# Fitting a nanobody to a GlxA regulator

A tryptophan on a helix is the landmark of this site on a GlxA family transcriptional regulator with an amidase domain, from Bradyrhizobium. All structures and outcomes here are computed, so real binding may differ.

The target: MFSPPVTGSAAQLLLSAHAAEIVVHALFGERGWIAADPATDLQWTRLQSVKQRMDADLAYPWSIDELARNAGLSRRSFNQKFRMAYGQSAIDYLRAQRLDAARAFLIHQRLSVTEAAYRVGYAHPANFATAFRRRFGHSPSHYQ

The starting nanobody: EVQLVESGGGLVQAGGSLRLSCVASGISVERSFMAWYRQPPGNERDWVATIFLSSTHYADSVKGRFTVSRDNAKNTLYLQMNSLEPEDTATYYCWDIQNDIWGQGTLVTVSS

In silico complex, binder last:
């Protein structure tokens, strides 16, 4: 079942990440399957979009309040839904993604420890080194 | 009526592989925000993996060993589990996050 909703029809709401959920429902909801409440589906779509934005710009100083606002959720609801969907808080998720990316930079791009730390959003290389050792079991200088 | 049915669990030796299935009715797995969770004996349910549209995400403990996929024609969600370890022993559940519907689970036992 396909219709071309991008011509300004009922699914013309593709201006932002929250509009993607509406397009999915317009394209696929006609099979007689029970769809979740549209407002709730939009919140989940926005949550995924916020996660994707974090993945695309790890160095940006994301805050929980900004993430929740972008998802259209209270801080408490955002933390709950993010943990339900991704198994950990958004802040813990960001830390893990930053450290994983930093390790890749050290291995594949031969960045210095300081360069890798700054590249993934650590303001203080010493804090980066501590977190890195905690996650990987050895200091980032291991790759120098 | 939304219903999720897991299958494919069983006894496997460490290092082995299993593929779990979650057959859905009443919803489209293609359009749903779906997850796999597992409950080790005597413990709480732990998140394993999530899939929505083309996006997948995995717990650190299973990253690189487990893969979530789906077959939209069969309306089925899969969990491919490779390099299984005894700590992967659990009842595995699929979950439709949006509707808050769980399957009944399928037991995976990994022996050393």

Numbering runs sequentially along each chain, not by an antibody scheme. Initially, binder Phe33, Ile97 and Gln98 surround that tryptophan, Trp44. The binder's CDR1 loop also meets target Trp33 and Ile34, while its CDR2 and framework cover target Met84 through Gly87. Each mutant is made from, and compared with, the best design so far: the parent.

## The target's loop and helical face

Which way does predicted binding move with p.Ser28Asn and p.Asn99Met? Upward, and this mutant becomes the parent. Binder Asn99 only grazes target Ile34 and Ala36, whereas methionine lies against both and Ala35, a plausible match for this nonpolar stretch. Binder position 28 stays on target Trp33, though the pose shifts and binder Arg31 leaves that ring. Neither swap can take sole credit.

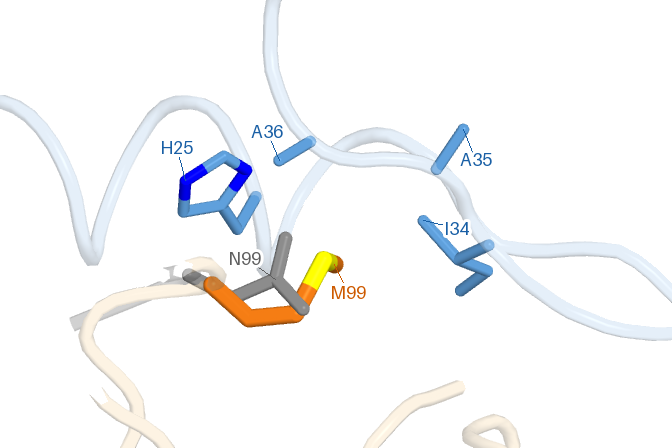
The p.Asn99Met swap, old side chain gray and new orange, with target Ile34, Ala35 and Ala36 in blue. The close-ups each come from a single predicted structure, whose polar contacts are dashed; the text goes by what most predictions agree on, which may be fewer bonds.

Should we expect p.Ser55Ile and p.Ile97Leu to boost binding? No, expect a steep decline. In the parent, binder Ser55 skims polar target Gln48 and Lys51, and binder Ile97 rests on target Trp44 and Ala85. The mutant cannot be placed reliably, leaving the cause open.

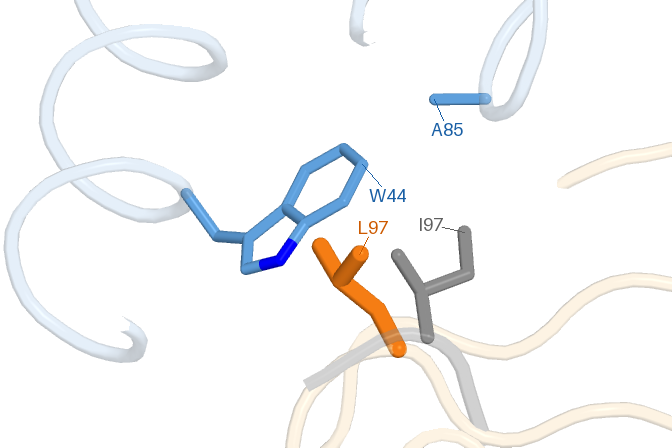
The p.Ile97Leu swap, overlaid on the parent's pose beside target Trp44 and Ala85.

Does p.His57Phe tighten or loosen the modelled complex? It loosens it greatly. Binder His57 sits against target Tyr86 and Tyr93, but phenylalanine yields no dependable pose. Both are aromatic, so histidine's polarity or smaller size may matter.

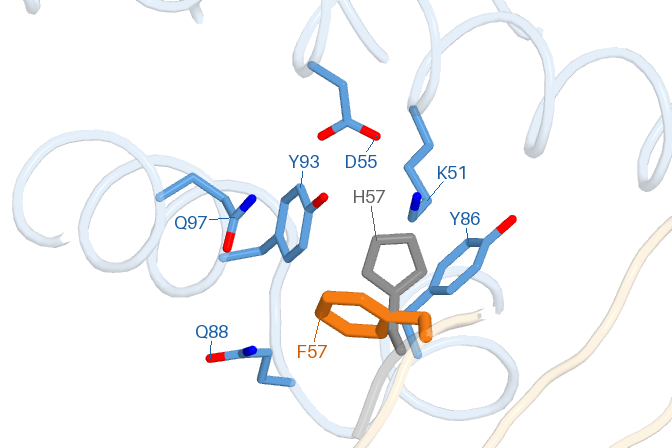
The p.His57Phe swap near target Lys51, Tyr86 and Tyr93.

Is the nanobody predicted to bind better or worse after p.Ile27Val, p.Phe33Arg and p.Asp100Asn? Much worse, with its placement uncertain. Binder Ile27 and Asp100 have little contact to lose, but Phe33 spans target Trp44, Ala85 and Tyr86. Burying a charge there is a likely cost, though not one tested alone.

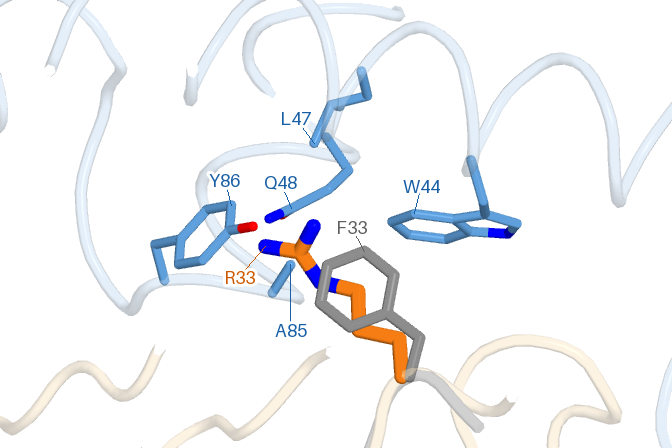
The p.Phe33Arg swap, overlaid on the parent's pose by target Trp44, Ala85 and Tyr86.

Does p.Asp100Glu improve predicted binding? No, it makes it worse. Neither acid holds a steady target contact, yet the pose shifts and binder Met99 slips off target Ile34 and Ala35. The longer side chain may act indirectly, by unsettling its neighbour.

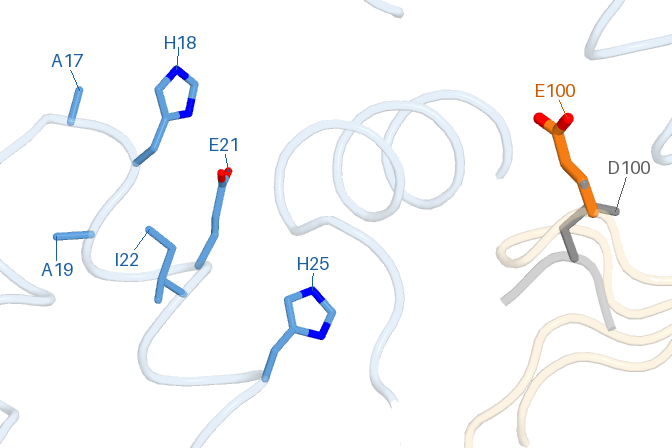
The binder's p.Asp100Glu swap, with target His18, Glu21 and His25.

Do p.Phe33Glu and p.Asp100Ser weaken or strengthen computed binding? They weaken it sharply, and no trustworthy pose emerges. Binder Phe33 again trades its ring for a charge, now negative. The surface around target Trp44 probably suits neither sign, although position 100 changes both times.

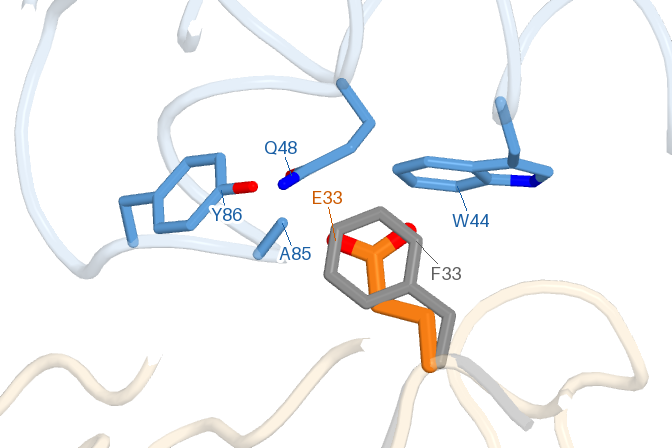
The p.Phe33Glu swap, overlaid on the parent's pose by target Trp44 and Tyr86.

## Backbone contacts and the aromatic patch

In which direction does p.Gly26Ala move predicted binding? Upward, so alanine is carried forward. Binder position 26 keeps its backbone hydrogen bond to target Ile34 and now nestles against that residue too, presumably thanks to the added methyl. Binder Asn75 also reaches target Trp33, while binder Met99 gives up target Ile34.

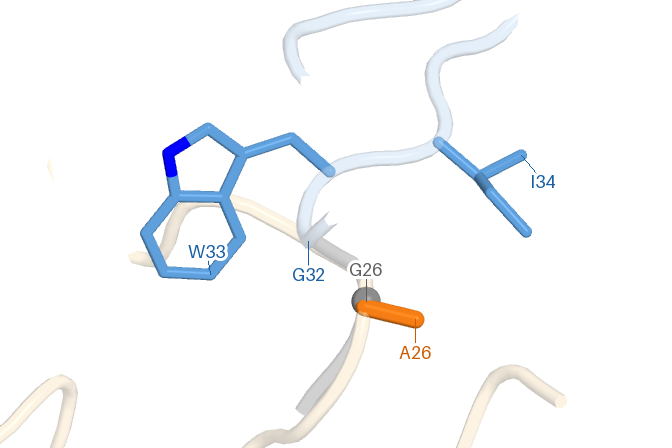
The p.Gly26Ala swap beside target Gly32, Trp33 and Ile34.

Should we expect a boost from p.Thr50Phe? No, expect a large drop. Binder Thr50 hydrogen-bonds to the backbone of target Ala85 and leans on Tyr86. Phenylalanine removes the hydroxyl and adds bulk, either of which could explain why the model finds no convincing fit.

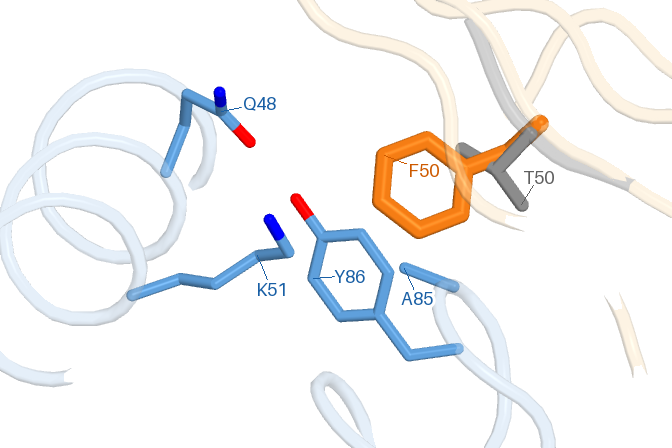
The p.Thr50Phe swap, overlaid on the parent's pose near target Ala85 and Tyr86.

In the model, do p.Ile27Val, p.Phe33Val and p.Ser55Gly tighten or loosen the complex? They loosen it. Binder Val33 retains target Trp44 but misses Ala85 and Tyr86, suggesting it is too short. Binder Gly55 lacks serine's hydrogen bond to target Gln48, and binder position 27 remains marginal. New contacts, including binder Ser54 bonding to Gln48, apparently cannot compensate.

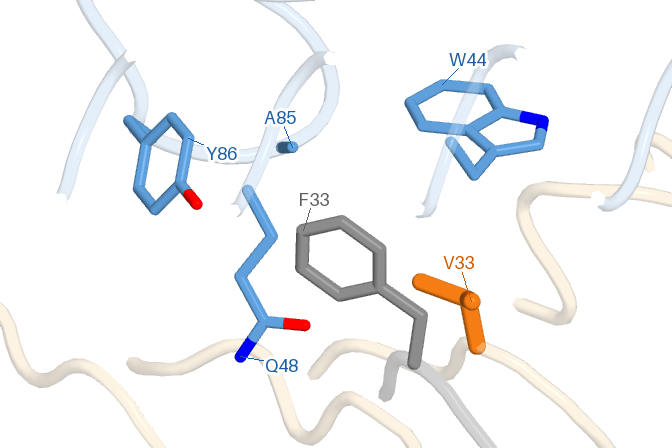
The p.Phe33Val swap among target Trp44, Ala85 and Tyr86.

Would predicted binding be better or worse after p.Ile27Leu, p.Asn28Val and p.Ile97Pro? Far worse. The parent's Asn28 touches target Trp33, and its Ile97 touches target Trp44 and Ala85. Proline could distort CDR3, but with three swaps and no reliable pose, that is a guess.

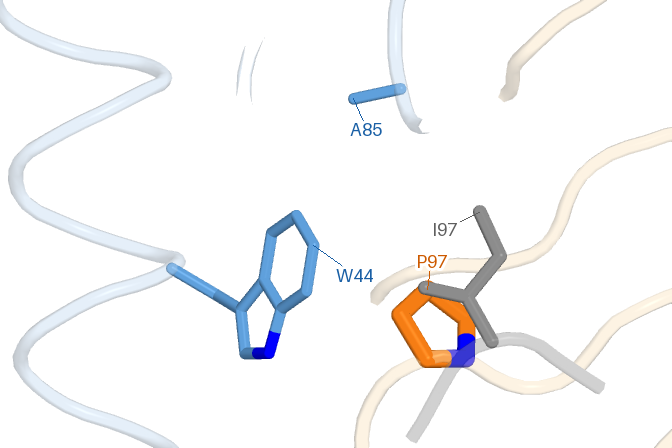
The p.Ile97Pro swap beside target Trp44 and Ala85.

## CDR2 and CDR3 along the helices

Do p.Ile27Trp, p.His57Val and p.Met99Leu improve modelled binding? No, it worsens. Binder Val57 keeps target Tyr86 and Tyr93 but loses Lys51, and binder Leu99 keeps target Ala35 but loses Ala36. The pose shifts, with binder Trp27 merely brushing target Phe28, and CDR1 loses its hold on target Trp33 and Ile34. Any of these could contribute.

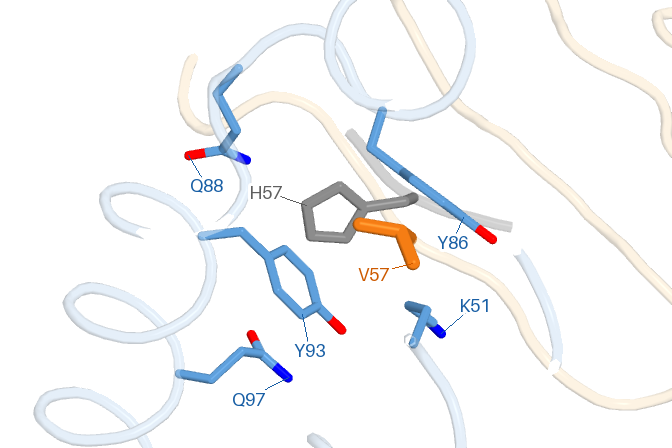
The p.His57Val swap near target Lys51, Tyr86 and Tyr93.

Do p.Phe52Tyr, p.His57Asn and p.Gln98Met weaken or strengthen predicted binding? They strengthen it, and all three join the parent. Binder Asn57 leaves target Tyr93, keeps Tyr86 and hydrogen-bonds to Lys51, whose amine suits an amide oxygen. Binder Met98 replaces a hydrogen bond to target Asp41 with packing and stays on Trp44. Binder Tyr52 meets target Gln48, as phenylalanine does. Their contributions cannot be separated.

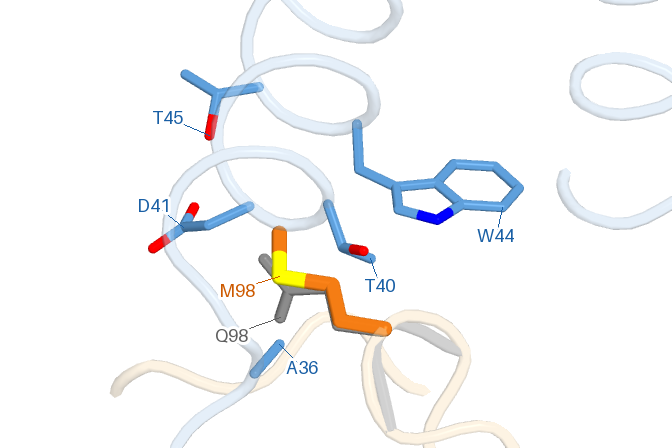
The p.Gln98Met swap beside target Asp41 and Trp44.

Where does computed binding go with p.Ile27Leu, p.Phe33Tyr and p.Thr50Ile? Steeply downward, leaving no credible pose. Binder Ile50 cannot make threonine's hydrogen bond to target Ala85, and binder Tyr33 adds a hydroxyl that may crowd target Trp44 or Tyr86. Both are suspects, and the peripheral swap at 27 is not cleared.

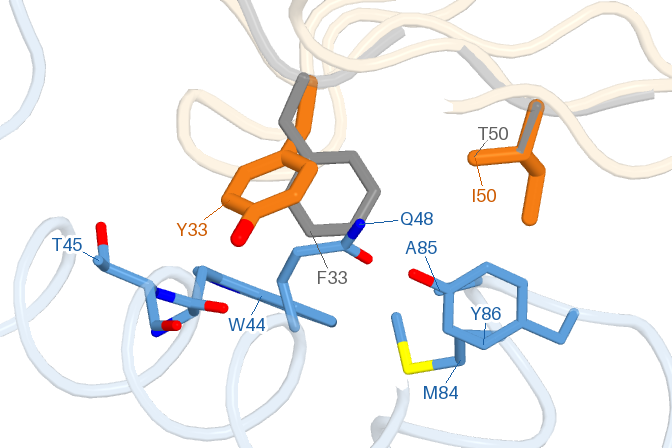
The p.Phe33Tyr and p.Thr50Ile swaps, overlaid on the parent's pose by target Trp44, Ala85 and Tyr86.

Should we expect p.Met98Gln and p.Met99Asn to boost binding? No, expect a decline. Binder Gln98 regains its hydrogen bond to target Asp41, but binder Asn99 scarcely reaches target Ala36, where methionine covers both it and Ala35. Nonpolar packing by this pair seems worth more than the recovered bond.

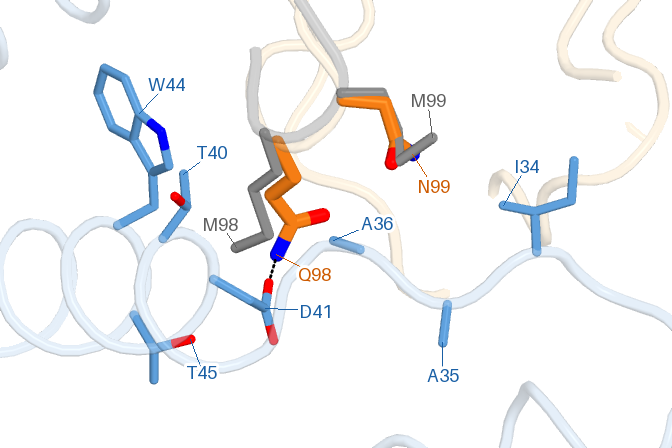
The p.Met98Gln and p.Met99Asn swaps with target Ala35, Ala36, Asp41 and Trp44.

Is the modelled complex tighter or looser with p.Asn57Leu and p.Met98Gln? Looser. Binder Leu57 contacts target Tyr86 and Tyr93 but cannot hydrogen-bond to Lys51, while binder Gln98 again bonds to target Asp41. This fits a polar preference at 57, though losing methionine could also be responsible.

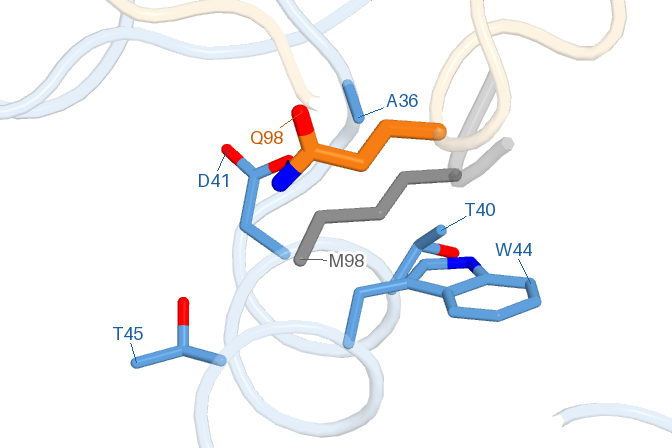
The p.Met98Gln swap near target Asp41 and Trp44.

Would the nanobody bind better or worse after p.Ser55Trp and p.Met99Trp? Much worse, the model predicts, and its position becomes unclear. The parent's Ser55 hydrogen-bonds to target Gln48 and Lys51, and its Met99 lies along target Ala35 and Ala36. A large, rigid ring may not fit one or both spots.

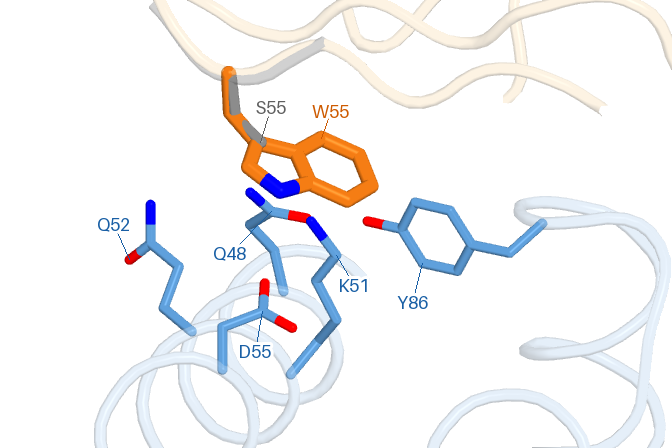
The p.Ser55Trp swap, overlaid on the parent's pose near target Gln48 and Lys51.

## Between target Trp44 and Ala85

Does p.Ile97Ser improve predicted binding? No, it weakens it. Serine still touches target Trp44 but loses Ala85, and nearby contacts rearrange. A small polar residue probably underfills this hydrophobic space.

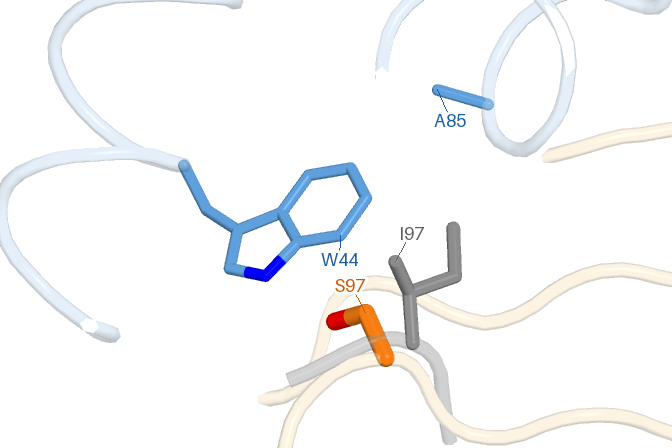
The p.Ile97Ser swap beside target Trp44 and Ala85.

Does p.Ile97Leu weaken or strengthen predicted binding? Neither; it holds about steady, and the parent keeps isoleucine. The similarly sized leucine retains target Trp44 and Ala85 and adds Met84, while binder Lys63 loses its salt bridge to target Asp100. This points to p.Ser55Ile as the trouble in their earlier pairing, although the parent has since changed.

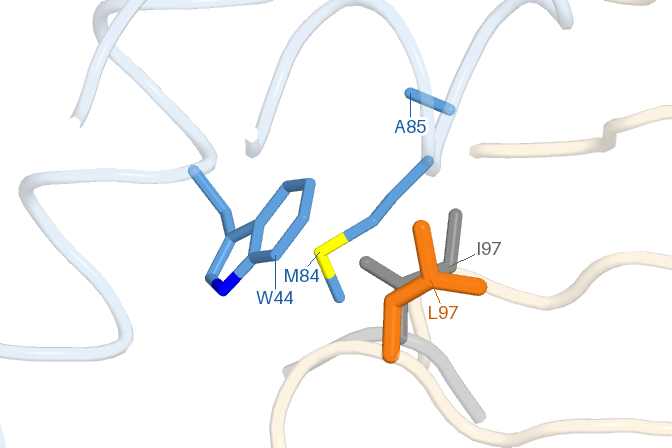
The p.Ile97Leu swap among target Trp44, Met84 and Ala85.

## What this surface wants

The best design carries p.Gly26Ala, p.Ser28Asn, p.Phe52Tyr, p.His57Asn, p.Gln98Met and p.Asn99Met. It is predicted to bind far better than the start, with a confidently modelled interface.

Its sequence: EVQLVESGGGLVQAGGSLRLSCVASAINVERSFMAWYRQPPGNERDWVATIYLSSTNYADSVKGRFTVSRDNAKNTLYLQMNSLEPEDTATYYCWDIMMDIWGQGTLVTVSS

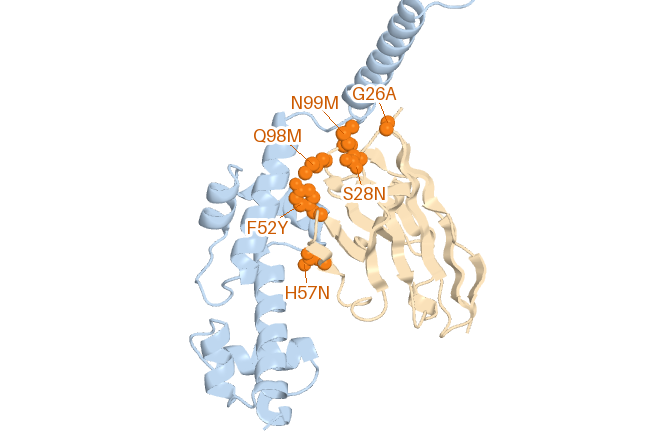
The final complex, target pale blue and binder pale orange, with side chains that differ from the start as orange spheres.

The predictions favor a hydrophobic centre, with binder Phe33 across target Trp44, Ala85 and Tyr86, and isoleucine or leucine beside it at 97. They also favor binder Ala26 against target Ile34, and the methionine pair at 98 and 99 reaching from target Trp44 to Ala35.

Around that centre, they favor compact polar side chains: binder Thr50 for the backbone of target Ala85, binder Ser55 for target Gln48 and Lys51, and binder Asn57 for that same lysine. The nanobody's Tyr37, Trp47 and Trp95 also hold target Met84 through Gly87, but remain untested.

On single-swap evidence, avoid phenylalanine at binder 50 or 57, serine at 97 and glutamate at 100. Combined swaps argue, less certainly, against replacing Phe33, adding bulk at 55 or putting proline at 97.